# Side-chain changes in a nanobody against a bacterial isomerase

The target was 5-carboxymethyl-2-hydroxymuconate isomerase from Rhodospirillales.

Target sequence: MPHLIIEYAAPLAEDINIQDLVEAVFTGAVQSGLFNTKAIKARAHACDNYWVGGTKQAFVHVEIKLLPGRNNDQKKDLTQRVFDQVSAHVKDDVAISVELNDLDANCYTKHS

Starting nanobody, numbered sequentially along the chain: EVQLVESGGGLVQAGGSLRLSCVASGIPISDFALAWYRQPPGNERDWVATIDGVGTNYADSVKGRFTVSRDNAKNTLYLQMNSLEPEDTATYYCWDDDDVIWGQGTLVTVSS

Modelled complex:
Amino acid sequence: MPHLIIEYAAPLAEDINIQDLVEAVFTGAVQSGLFNTKAIKARAHACDNYWVGGTKQAFVHVEIKLLPGRNNDQKKDLTQRVFDQVSAHVKDDVAISVELNDLDANCYTKHS
Amino acid sequence: EVQLVESGGGLVQAGGSLRLSCVASGIPISDFALAWYRQPPGNERDWVATIDGVGTNYADSVKGRFTVSRDNAKNTLYLQMNSLEPEDTATYYCWDDDDVIWGQGTLVTVSS
């Protein structure tokens, strides 16, 4: 754990390499020091249909799912590191947001 | 295969102290995010404390009374519990951020 899930405006793939964006977001999580690198999972989904502020403004949104045990300062640092990685890979006019949510450890199942 | 084995639980009077141990096998204990959880009788597991590459965090209910630490030479995570209260009565589990398998745990009973 964690999962970093990217939703992005599909036309961005014409301007940037989406795999590079995924790897940048992964790097932000690594550099936070909060996780075992082998546990970090990042992926991206293209959005064909979207409306941002009443227009087709391009966007990138990252949802971070993690297990409990981090305080707000650690969480703020994580979102900032991921934000900075996304910001470095897109034009200044791209809307960027990063959020995170704790999962319930009692309700999480995986096979590694 | 990774295994985490808890020990050091027992019966202690309110105000007392106890140190729990968690011995890791199958991998070296390192700068992983490792946590203690506890399950009070009849309840779900609650997060207690985390140690990671940045530092340590504690649940509000134990802050100032409990200390998490690790000894890499012994491949062991510790939970020092001071000023114990009856509401600290629970089965205590250690947790790797990657693992979804709960061990047997170690029972701590705090008598008034």

Every structure and binding outcome described here was predicted by computer, not measured.

1. Affinity following p.Asp52Phe in CDR2, with the starting nanobody as reference, was predicted to hold steady. Asp52 had hydrogen-bonded to target Gln74, whereas the phenyl ring rested against target Leu34, and the binder's Gly53 lost its backbone bond to target Gly33. Hydrophobic packing apparently just offset the polar losses, and the replacement was not kept.

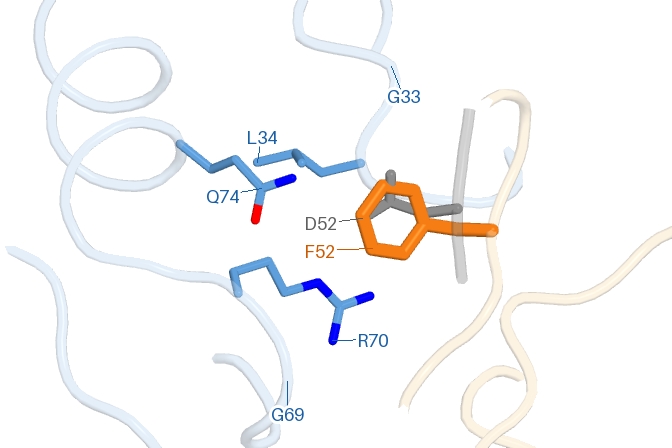
Position 52 in p.Asp52Phe, with the old side chain gray, the new one orange and target residues, including Leu34 and Gln74, blue. Throughout, dashed lines are the polar contacts of just the one model drawn; a bond that most other predictions lack is treated as absent in the text.

2. The predicted outcome of p.Asp97Tyr in CDR3 was a gain in binding. Asp97 had formed a salt bridge with target Arg70. Tyrosine instead lay against target Leu67 and Pro68 and hydrogen-bonded to the latter's backbone, while the binder's Asp52 paired with Arg70. The mutant probably benefited from adding packing without leaving that charge unpartnered, and it became the incumbent.

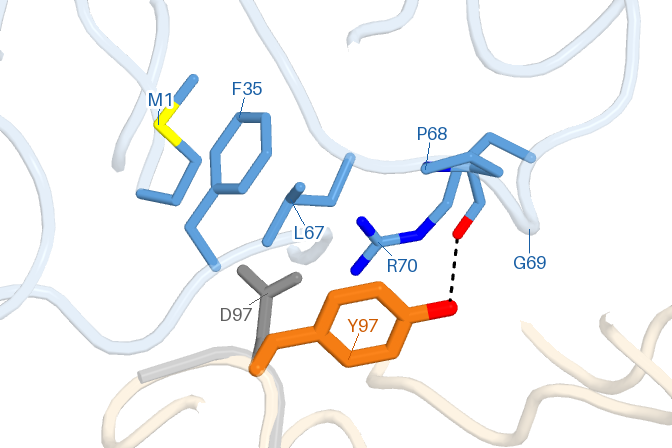
The p.Asp97Tyr replacement beside target Leu67, Pro68 and Arg70.

3. With Tyr97 now in place, the p.Asp52Phe mutant's modelled affinity decreased. Phenylalanine touched target Leu34, Arg70 and Gln74, but the salt bridge to Arg70 and hydrogen bond to Gln74 disappeared, as did the contact between binder Val54 and target Leu34. Unlike in the first mutant, no acid remained at position 97 to balance the arginine, which may explain the difference.

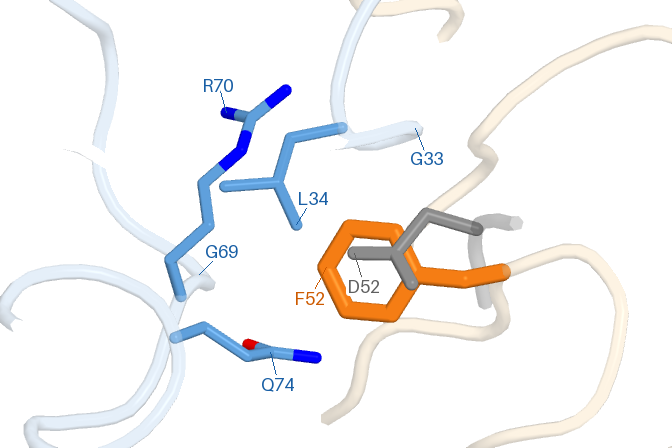
The p.Asp52Phe replacement near target Leu34, Arg70 and Gln74.

4. Affinity following p.Asn57Asp in CDR2 and p.Tyr97Leu, relative to the incumbent, was predicted to fall sharply. Asn57 had hydrogen-bonded to target Asn71, Gln74 and the backbone of Gly69. Aspartate cannot donate hydrogen bonds as that amide does, and leucine lacks tyrosine's hydroxyl. However, no reliable binding arrangement emerged, so the new contacts and each replacement's share were unknown.

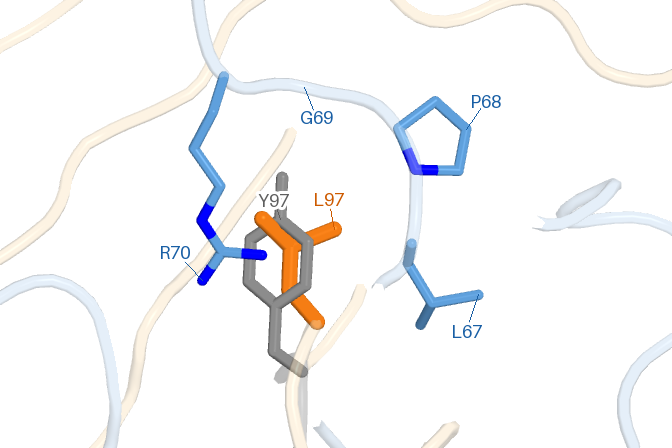
The p.Tyr97Leu replacement with target Leu67, Pro68 and Arg70.

5. The computed outcome of p.Phe32Tyr in CDR1, p.Asn57Ser and p.Tyr97Phe was a loss of binding. Either ring at position 32 met target Asn36. The shorter Ser57 only grazed asparagine's former partners, and Phe97 packed against target Leu67 and Arg70 without bonding to Pro68. Contacts elsewhere came and went, but the missing hydrogen bonds at 57 and 97 were plausible causes.

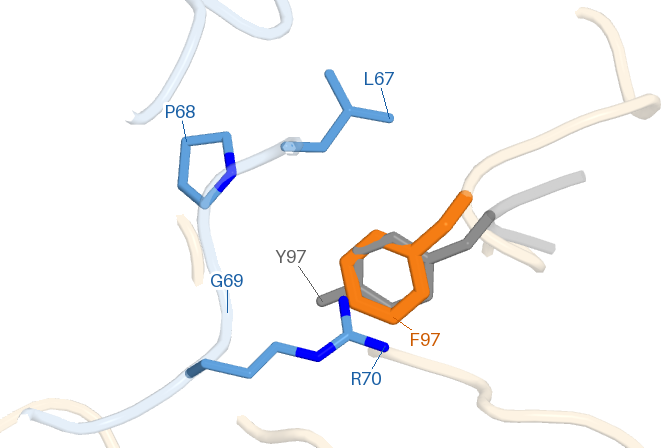
The p.Tyr97Phe replacement next to target Leu67, Pro68 and Arg70.

6. For the mutant combining p.Asp52Asn, p.Gly53Asp and, in CDR3, p.Asp98Asn, predicted affinity decreased greatly. The nanobody sat differently on the target. Asn52 left Arg70 and Gln74 for the target backbone at Gly33 and Phe35, while Asp53 engaged target Asn36 and Thr37. Asp98 had touched target Asn36, Ala39 and Lys110, but Asn98 bonded only to Lys110. The new hydrogen bonds apparently could not make up for the original fit.

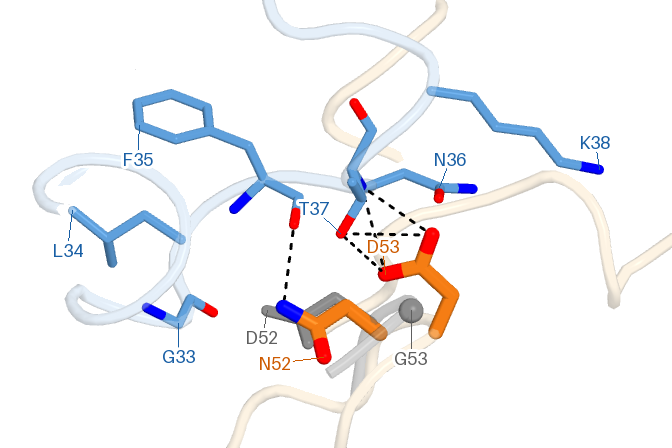
The p.Asp52Asn and p.Gly53Asp replacements near target Gly33, Phe35, Asn36 and Thr37, with the old binder laid onto the new pose.

7. Affinity following p.Asp52Phe and p.Tyr97Glu was predicted to rise above the incumbent's. Phe52 gave up its predecessor's polar contacts to pack against target Leu34, while Glu97 touched target Leu67 and took over the salt bridge to Arg70. This design differed from the third mutant only at 97, so glutamate suited Phe52 better than tyrosine did, probably by supplying both charge and reach. Both replacements were carried forward.

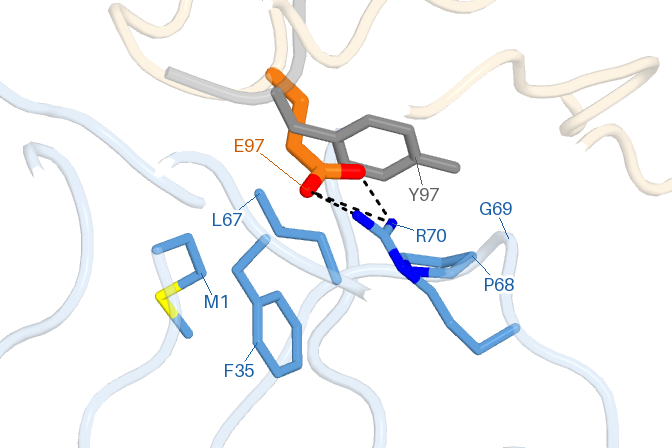
The p.Tyr97Glu replacement beside target Leu67, Pro68 and Arg70.

8. The modelled outcome of p.Ile29Val in CDR1 was weaker binding. Neither isoleucine nor the smaller valine made lasting contact with the target, so the interface did not explain the result.

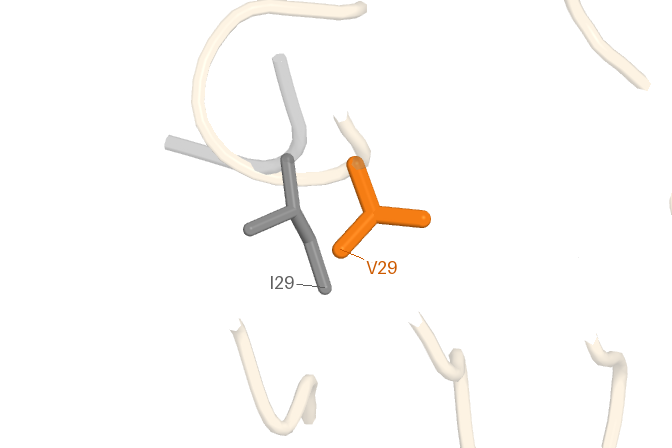
The p.Ile29Val replacement, with no target residue close enough to draw.

9. The p.Phe52Val and p.Asp98Asn mutant's predicted affinity dropped steeply. Valine still met target Leu34, though with a smaller side chain. Asn98 kept the packing against target Asn36 and its own backbone bond to target Lys110, but lost the hydrogen bond to Asn36. Losing that bond, the negative charge or the aromatic ring could each have contributed.

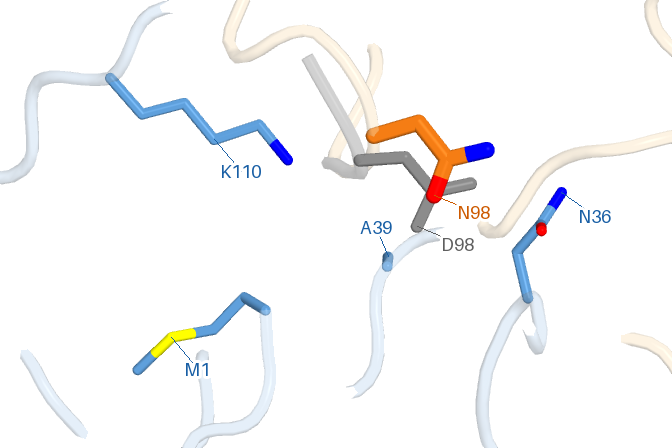
The p.Asp98Asn replacement among target Asn36, Ala39 and Lys110.

10. Affinity following p.Phe52Tyr and the CDR3 replacement p.Asp99Thr was predicted to decline against the incumbent. Tyr52 stayed on target Leu34 and added a hydrogen bond to target Gln74. Thr99 packed against target Ser112, which aspartate had only brushed. These added contacts did not account for the decline.

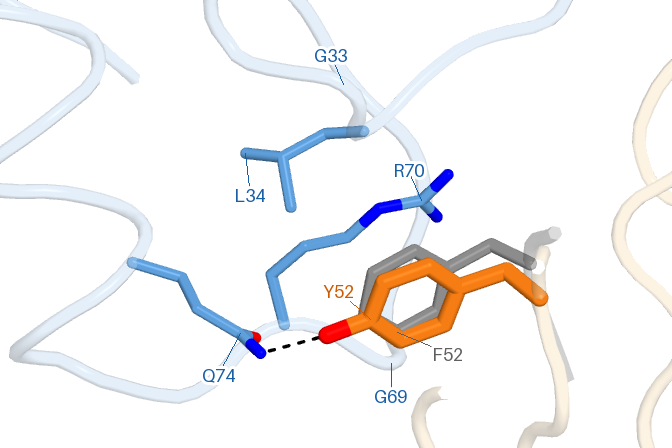
The p.Phe52Tyr replacement near target Leu34 and Gln74.

11. The computed outcome of p.Glu97Gln was a large loss of binding. Glutamine still touched target Arg70 and bonded to the backbone of target Pro68, but the salt bridge and the packing on target Leu67 vanished, and nearby contacts shifted. Since the two side chains are nearly the same size, this was strong evidence that charge mattered here when position 52 was neutral.

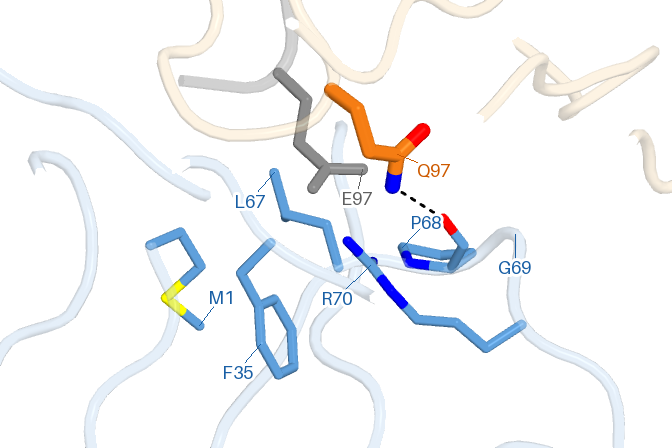
The p.Glu97Gln replacement beside target Leu67, Pro68 and Arg70.

12. The mutant carrying p.Asp31Asn in CDR1, p.Phe52Asp and p.Asp98Leu had much lower predicted affinity. Position 31 made no stable contact before or after. Asp52 traded packing on target Leu34 for bonds to target Arg70 and Gln74. Leu98 lay against target Asn36, Lys38 and Ala39 but could not keep the hydrogen bond to Asn36. A greasy side chain may have suited this largely polar patch poorly, although its effect was not isolated.

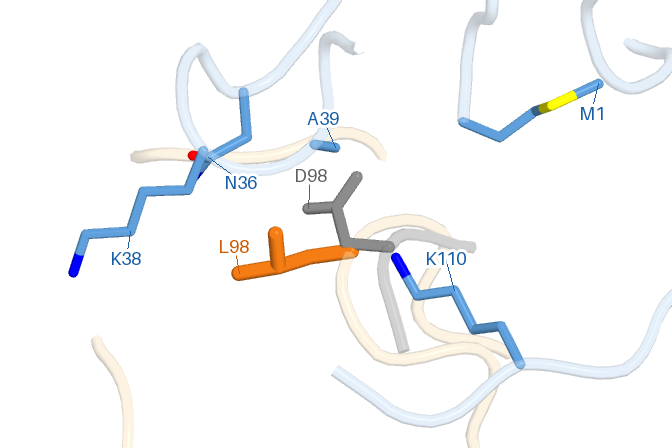
The p.Asp98Leu replacement among target Asn36, Lys38, Ala39 and Lys110.

13. Affinity following p.Ile29Val and p.Phe32Asn was predicted to match the incumbent's. Position 29 stayed clear of the target, and both phenylalanine and asparagine at 32 only skimmed target Asn36, suggesting that the ring was dispensable. The contacts did not show why Val29 was tolerated this time, and neither replacement was kept.

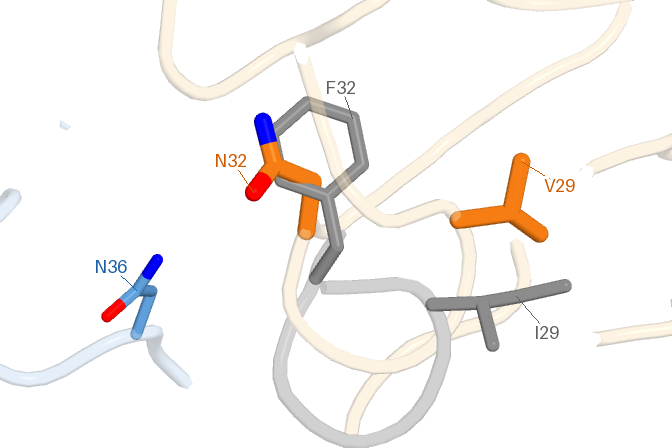
The p.Phe32Asn and p.Ile29Val replacements with target Asn36.

14. The predicted outcome of p.Ala33Ile in CDR1, p.Thr56Ala in CDR2 and p.Val100Ala in CDR3 was stronger binding. Ala33 had scarcely reached target Arg70, whereas the larger Ile33 packed against target Phe35. Position 56 remained out of contact, and Ala100 kept valine's contacts with target Tyr108 and Lys110. The binder's Phe52 also met target Arg70, and its Asp98 backbone bonded to target Ser112. A snugger fit may have resulted, and all three replacements entered the incumbent.

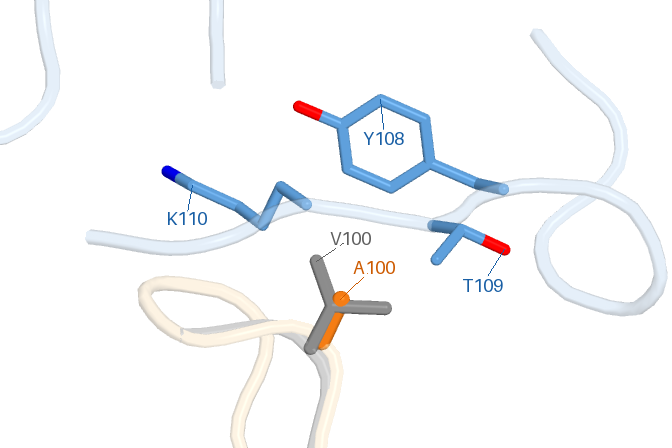
The p.Val100Ala replacement against target Tyr108, Thr109 and Lys110.

15. With p.Phe32Tyr, p.Ile33Ala and p.Ala100Val, modelled affinity decreased. Position 32 remained marginal and Val100 met the same residues as alanine, but Ala33 no longer reached target Phe35. Binder Arg45, Trp47 and Phe52 also lost interactions with target Asn106, Pro68 and Arg70, respectively. Because Ala56 was retained, this hinted that Ile33, Ala100 or both had helped, though Tyr32 clouded the comparison.

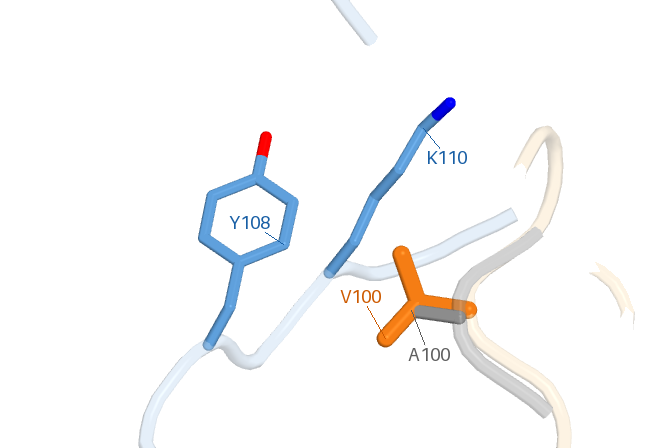
The p.Ala100Val replacement against target Tyr108 and Lys110.

16. Affinity following p.Ile29Val, with the incumbent as reference, was predicted to be maintained. Position 29 again stayed off the target, and the binder's Asp98 lost its backbone bond to target Ser112 at no evident cost. The replacement was not kept.

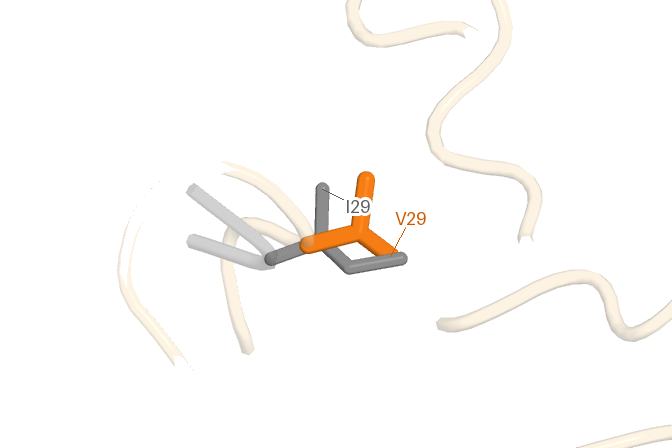
The p.Ile29Val replacement, with no target residue near enough to show.

The best design overall was the fourteenth mutant, carrying p.Ala33Ile, p.Asp52Phe, p.Thr56Ala, p.Asp97Glu and p.Val100Ala relative to the start. It was predicted to bind far better than the starting nanobody, with a confidently modelled interface.

Final sequence: EVQLVESGGGLVQAGGSLRLSCVASGIPISDFILAWYRQPPGNERDWVATIFGVGANYADSVKGRFTVSRDNAKNTLYLQMNSLEPEDTATYYCWDEDDAIWGQGTLVTVSS

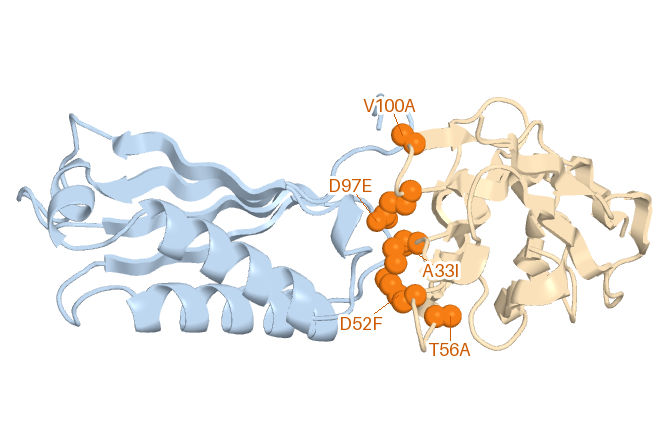
The final complex, with the target pale blue, the binder pale orange and side chains that differ from the start as orange spheres.

For this target, the predictions favored an acidic partner for Arg70 with hydrophobic packing around it. The best arrangement put binder Glu97 against Arg70 and Leu67, Phe52 against Leu34, and Ile33 against Phe35. A small Ala100 sufficed at target Tyr108 and Lys110. Binder Tyr37, Arg45, Trp47, Thr50, Trp95 and Trp102 supplied further contacts along target Leu67 to Gly69 and Ala105 to Asn106, but were never varied.

The predictions also favored keeping binder Asn57 to hydrogen-bond with target Gly69 and Gln74, and binder Asp98 to do so with target Asn36, although neither was replaced alone. The clearest thing to avoid was leaving both binder positions 52 and 97 neutral, which deprived target Arg70 of its salt bridge.